# Fitting a nanobody to a response regulator domain

A surface that mixes opposite charges with exposed hydrocarbon poses an awkward chemical problem: a binder has to cover the nonpolar patches without stranding a charge away from water or a partner. The target here, a response regulatory domain-containing protein from Spirosomataceae, offered such a surface to a nanobody. All structures and effects on binding below are a computer model's predictions, and none was measured.

Target sequence: MKRVLIIDDEEDICILLQRYLSKNSMDVSYENTLTDGLTAIKRTKPDVVLLDNNLPDGLGINHINSIKTQFPEIKVYMISAYSSLQNEATQNGADRFIPKPFELSTIVNLIK

Starting nanobody: QVQLVESGGGLVQAGGSLRLSCAASGSIFSSLDIGWYRQAPGKQRELVAAILSDGRPLYADSVKGRFTLSRDNAKNTVYLQMNSLKPEDTAVYYCNVLDINEYWGQGTQVTVSS

Predicted complex (target, then binder):
Amino acid sequence: MKRVLIIDDEEDICILLQRYLSKNSMDVSYENTLTDGLTAIKRTKPDVVLLDNNLPDGLGINHINSIKTQFPEIKVYMISAYSSLQNEATQNGADRFIPKPFELSTIVNLIK
Amino acid sequence: QVQLVESGGGLVQAGGSLRLSCAASGSIFSSLDIGWYRQAPGKQRELVAAILSDGRPLYADSVKGRFTLSRDNAKNTVYLQMNSLKPEDTAVYYCNVLDINEYWGQGTQVTVSS
């Protein structure tokens, strides 16, 4: 069973993603801030992190490299409405870039 | 397998309102989480709101405060009340089960003119 952490300040979407992914045999948690998300990564070491860029306390893209350096086995998928960030996210070590808007089935297929 | 049929779309001026309906066939409606999705031209389909089987509504930030979901289990129907519509809300709207479900209806067109 894959363990997934969502880091996104849009809580209702986190709940919906959590519900959808859990119905697809995933163990899902979420945090609404970058600080809480980074703490959860260190504590629980999930298999996959779904990382939104625009968070109330910082930009997710600025933390991809440190996550991957410290936890190279964790997959980091960046989510953003700004497709122009794709090259930078990849250079920082993101395993995938997911543009907004996205279909929920796309997320399931990427994590499987 | 549940079949869902969308209705209630139309053309409205910005600031206007529409009420969409999602009617289900089948006996398990009350146990389903139902999502509303929209697809604008040239974009991927996105989830905009969902109503859980216990009746709790959840909304994307882009529609929160403007859209209201409700469900009527006696009629096997979910309603999406859309208020304060903007041109950015123009899309084909679909309802579907919040699950891996590859079956999609024809949707209902919503067009918001400026």

Residues are numbered sequentially along each chain, not by an antibody convention. The target's helices displayed D12, R19 and K23 alongside I15, L16, Y20 and L104, while its loops supplied E10, P101 and E103. Each round mutated the best nanobody so far, called the reference, and was compared with it.

## Round 1: L52D, Y59K and L98M

These mutations were predicted to weaken binding greatly, and the complex could not be modelled reliably. In the reference, CDR2's L52 had rested against target R19, the Y59 backbone had hydrogen-bonded to target D12, and CDR3's L98 had met target L104. Aspartate might seem a natural partner for arginine, but any of the three changes could have caused the loss.

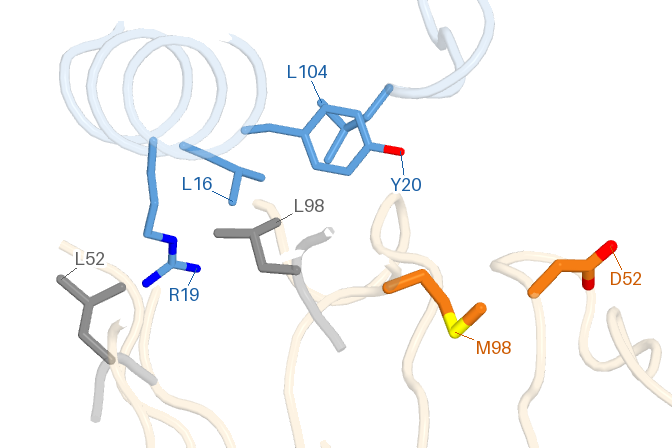
L98M and L52D near target L16, R19, Y20 and L104, with old side chains gray, new ones orange and target residues blue. Each close-up shows one of several predicted models, with close polar atoms joined by dashes; some don't hold up in repeat predictions, and the text doesn't count them.

## Round 2: D54E and R56K

Predicted binding was greatly improved, and this CDR2 pair entered the reference. Neither original residue had held a steady contact. Now E54 formed a salt bridge with target R19, while K56 grazed target I15. Glutamate's extra methylene plausibly brought the charge within reach, although neither mutation was tested alone.

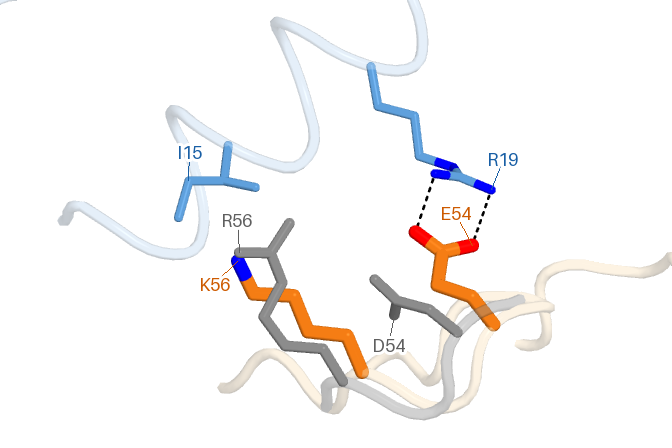
D54E and R56K beside target I15 and R19.

## Round 3: L98V

The modelled interface improved, and valine was carried forward. In the updated reference, L98 lay against target L16, and V98 did likewise. A smaller nonpolar side chain may have fitted more comfortably, but the contacts did not reveal why.

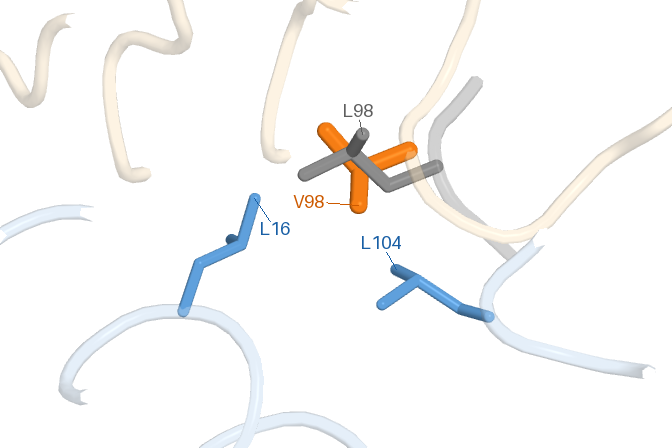
L98V with target L16 and L104.

## Round 4: D33S and L58F

This pair was predicted to be very harmful, leaving no trustworthy binding arrangement. D33 in CDR1 had formed salt bridges with target R19 and K23, which serine cannot do. L58 in CDR2 had nestled against target D12, I15 and L16, where a rigid ring might fit poorly.

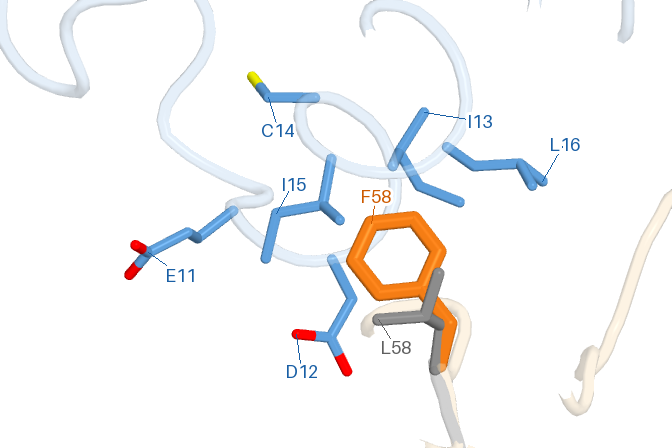
L58F overlaid on the reference pose, near target D12, I15 and L16.

## Round 5: D33T, E54P and L58I

The modelled interface deteriorated sharply, and the nanobody's placement became uncertain. The mutations removed the carboxylates facing target R19 and K23 and reshaped the side chain beside target L16. Lost charge pairing was a likely cause, though proline could also have distorted CDR2.

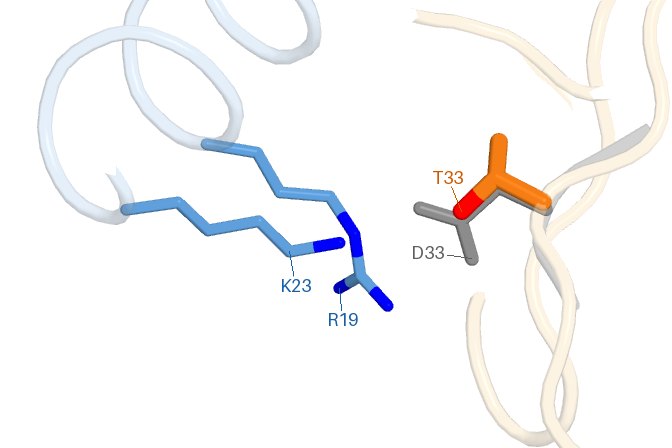
D33T superimposed on the reference pose, with target R19 and K23.

## Round 6: P57A

Predicted binding was essentially unchanged, so the reference kept proline. Either residue only brushed target D12, suggesting that the proline ring contributed little at this CDR2 position.

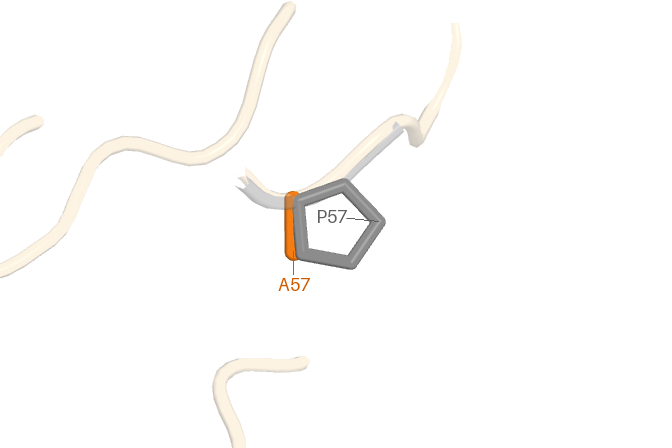
P57A, with no target residue near enough to draw.

## Round 7: L58I

This mutation was predicted to weaken binding. Isoleucine still met target D12 and I15 but lost target L16, and closer contact between binder K56 and target I15 did not compensate. Branching nearer the backbone apparently suited this patch less well than leucine's shape.

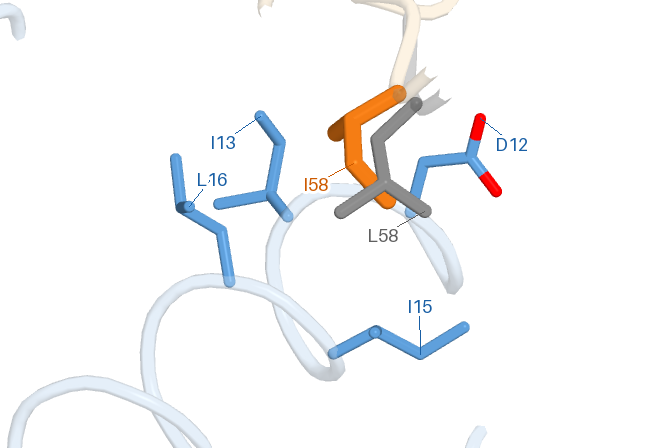
L58I among target D12, I13, I15 and L16.

## Round 8: P57A, L58I and Y59I

Predicted binding was greatly reduced. Yet A57 still skimmed target D12, I58 reached all of leucine's partners, I59 kept the backbone hydrogen bond, and K56 settled against target I15. Since P57A alone had been harmless and L58I less damaging, suspicion fell on Y59I or the combination, though the contacts offered no explanation.

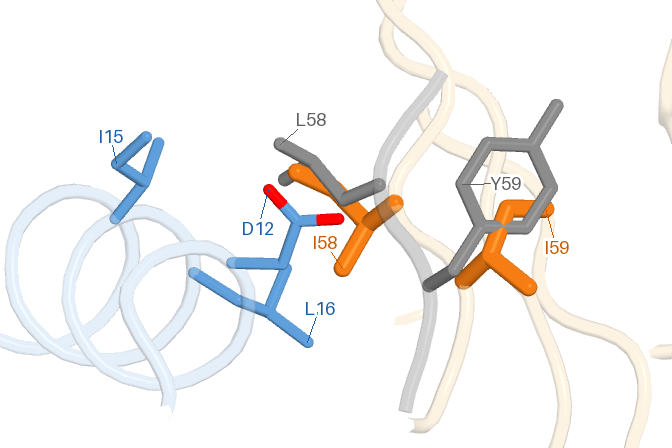
L58I and Y59I near target D12, I15 and L16.

## Round 9: I28N, I100R and E102D

The trio was predicted to be helpful and became part of the reference. None of these positions, 28 in CDR1 and the others in CDR3, touched the target steadily before or after. Binder N101 even lost a hydrogen bond to target S105. An indirect effect on loop shape or charge was possible, but the gain remained unexplained.

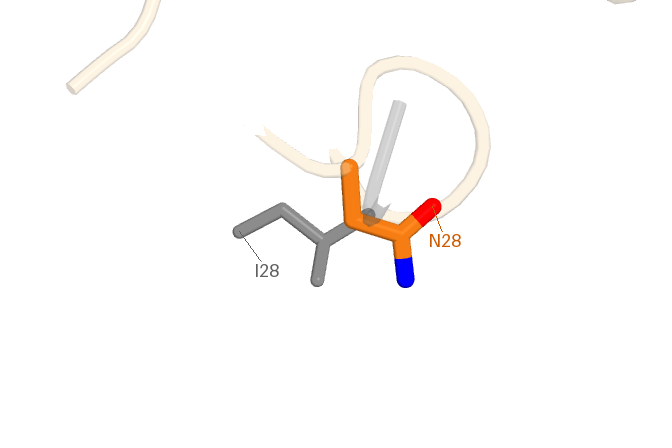
I28N, with no target residue in drawing range.

## Round 10: D33R and A50V

These mutations were predicted to weaken binding severely, and no dependable complex emerged. By now D33 hydrogen-bonded to target Y20 as well as pairing with target R19 and K23. Arginine would bring a positive charge into that basic patch, a likely source of repulsion. Valine also added bulk in CDR2, where A50 had lightly touched target L16.

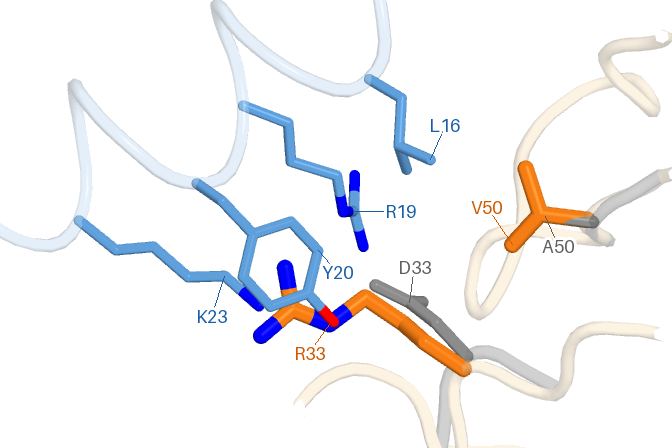
D33R and A50V placed on the reference pose, with target L16, R19, Y20 and K23.

## Round 11: L58R

The modelled interface deteriorated. R58 retained leucine's partners and added a salt bridge with target D12. Elsewhere, binder A50 gained contact with target L16 and binder N101 bonded to target S105, but binder D99 lost target L104. The new ion pair may not have repaid the cost of putting a charge beside nonpolar residues.

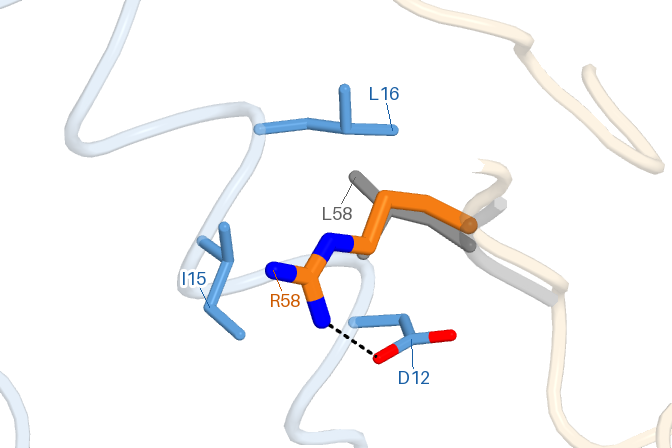
L58R against target D12, I15 and L16.

## Round 12: S53R, Y59N and D99L

Predicted binding fell steeply. In CDR2, S53 had hydrogen-bonded to target R19, whereas R53 crowded a like charge near target R19 and K23. N59 preserved the backbone bond to target D12.

In CDR3, D99 had lain against target Y20 and L104 while hydrogen-bonding to the target's S105 backbone. Leucine extended the packing to S105 and V108 but gave up that bond. Binder D33 gained packing with target Y20, and binder N101 lost its bond to target E103. Repulsion and lost polar contacts probably outweighed the added packing.

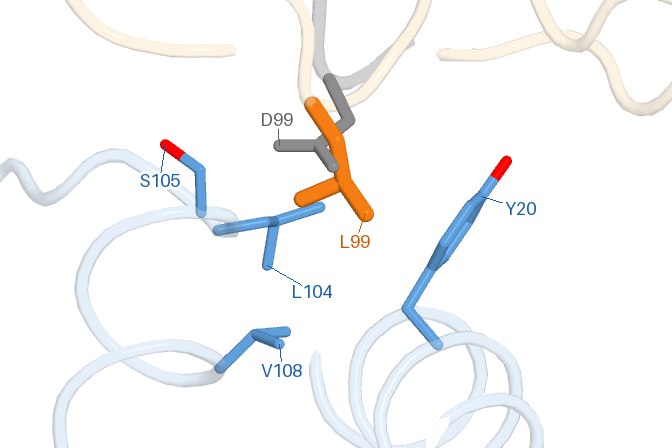
D99L with target Y20, L104, S105 and V108.

## Round 13: D33S and D99S

This pair was predicted to be very harmful, with no credible docking. Serine could neither replace D33's salt bridges to target R19 and K23 nor necessarily span D99's distance to the target's S105 backbone. Their separate costs were unresolved.

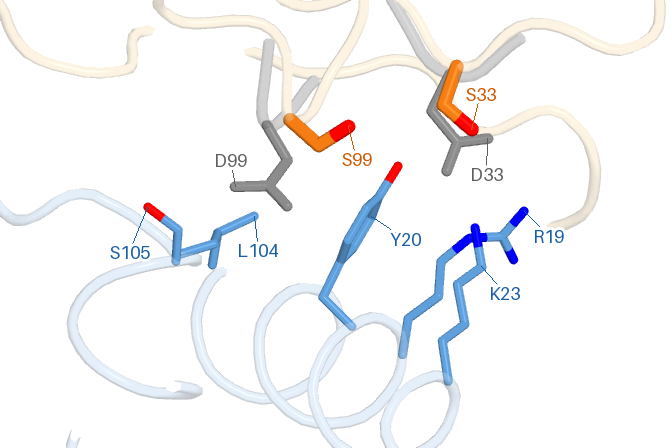
D99S and D33S overlaid on the reference pose, near target R19, Y20, K23, L104 and S105.

## Round 14: D33N and E54D

Predicted binding was drastically reduced, and the model found no convincing complex. Asparagine kept roughly D33's shape without its charge, while aspartate kept E54's charge without its length. Both charge and reach may therefore matter around target R19.

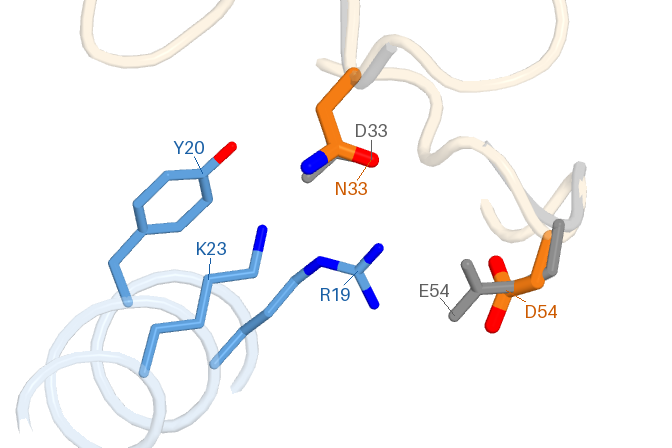
D33N and E54D set on the reference pose, with target R19, Y20 and K23.

## Round 15: P57Y, V98Y and D99L

The modelled interface deteriorated badly, leaving the nanobody's position unclear. Large rings replaced P57, at the fringe of target D12, and V98, which now rested on target Y20. Crowding was plausible, as was a cost from removing D99's bond to the target's S105 backbone.

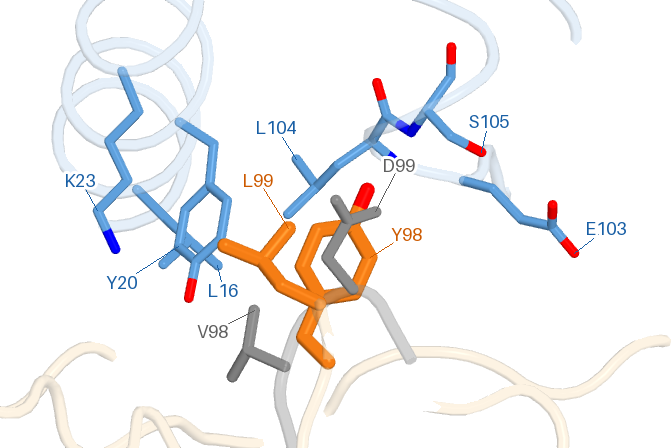
V98Y and D99L laid over the reference pose, near target L16, Y20, L104 and S105.

## Round 16: P57W

Tryptophan was predicted to weaken binding greatly. Like proline, it only grazed target D12, while binder K56 gained packing against target I15. These contacts did not explain the loss. Given that alanine had been tolerated, the bulky ring may have disturbed CDR2 itself.

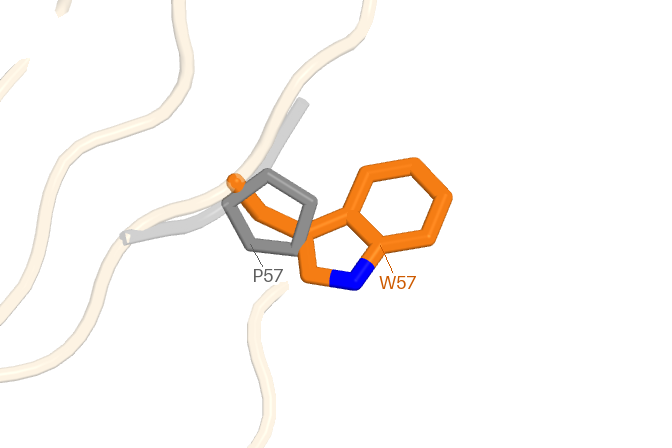
P57W, with no target residue close enough to show.

## Round 17: N101P

This CDR3 mutation was predicted to be harmful. N101 had leaned on target E103 and hydrogen-bonded to it, whereas proline made no lasting contact. Binder D99 also lost its hold on target L104 and S105, although binder A50 gained target L16. Proline cannot donate a hydrogen bond and restricts the backbone, so it probably unsettled the neighbouring loop too.

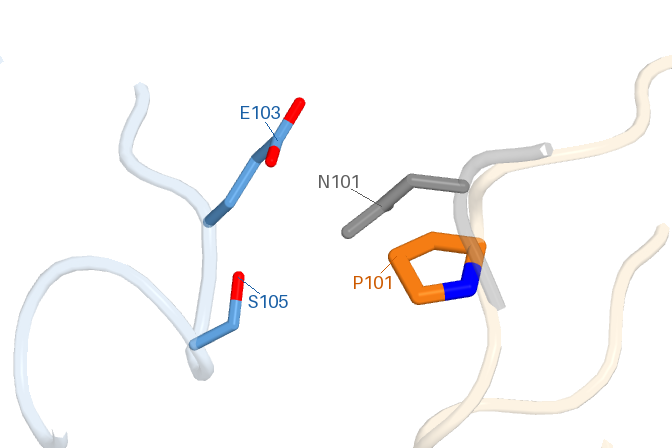
N101P near target E103 and S105.

## Round 18: K56M, L58M and D99A

Predicted binding was far weaker. M56 lost lysine's light touch on target I15, while M58 kept leucine's partners. A99 still met target Y20 and L104 but could not bond to the S105 backbone, one plausible contributor to the decline.

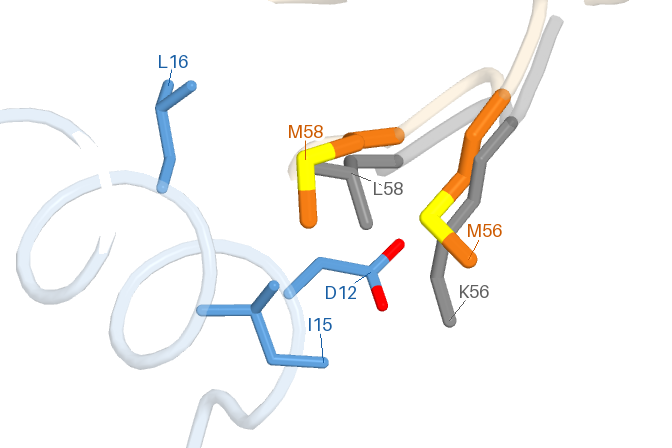
L58M and K56M with target D12, I15 and L16.

## What the predictions favor

The best design was the reference from round 9, carrying I28N, D54E, R56K, L98V, I100R and E102D. Its interface was modelled with confidence, and its predicted binding was far better than that of the starting nanobody.

Final nanobody: QVQLVESGGGLVQAGGSLRLSCAASGSNFSSLDIGWYRQAPGKQRELVAAILSEGKPLYADSVKGRFTLSRDNAKNTVYLQMNSLKPEDTAVYYCNVVDRNDYWGQGTQVTVSS

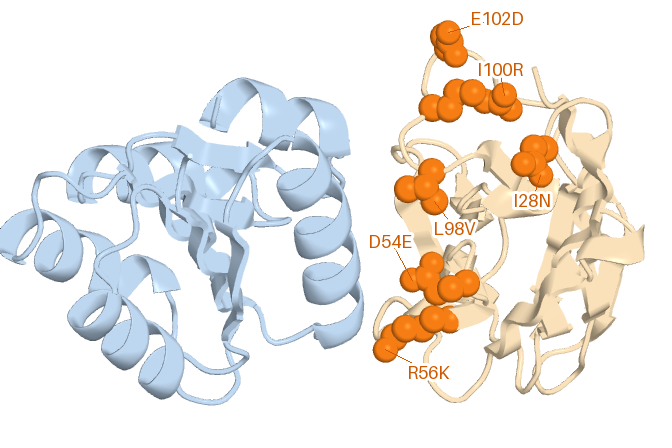
The final complex, with the target pale blue, the nanobody pale orange and side chains that differ from the start as orange spheres.

The predictions favored acidic side chains facing target R19 and K23: aspartate at binder position 33 and glutamate at 54, supported by L52 and S53. Every variant lacking D33 lost a reliable pose, although each carried other mutations too.

On the nonpolar surface, they favored leucine at binder position 58, against target I15 and L16, and compact valine at 98, near target Y20. Binder D99 and N101 supplied hydrogen bonds to target S105 and E103, with direct support for N101 and evidence only from combinations for D99. The backbones of binder Y59 and D61 bonded to target D12 and E10, while framework K64 paired with target D12, and framework Q44 and E46 covered target P101. The framework positions were never varied.

The models argued against tryptophan at binder position 57, isoleucine or arginine at 58, proline at 101 and, less directly, positive charge near target R19 and K23. They favored matching charge, reach and shape over simply adding contacts.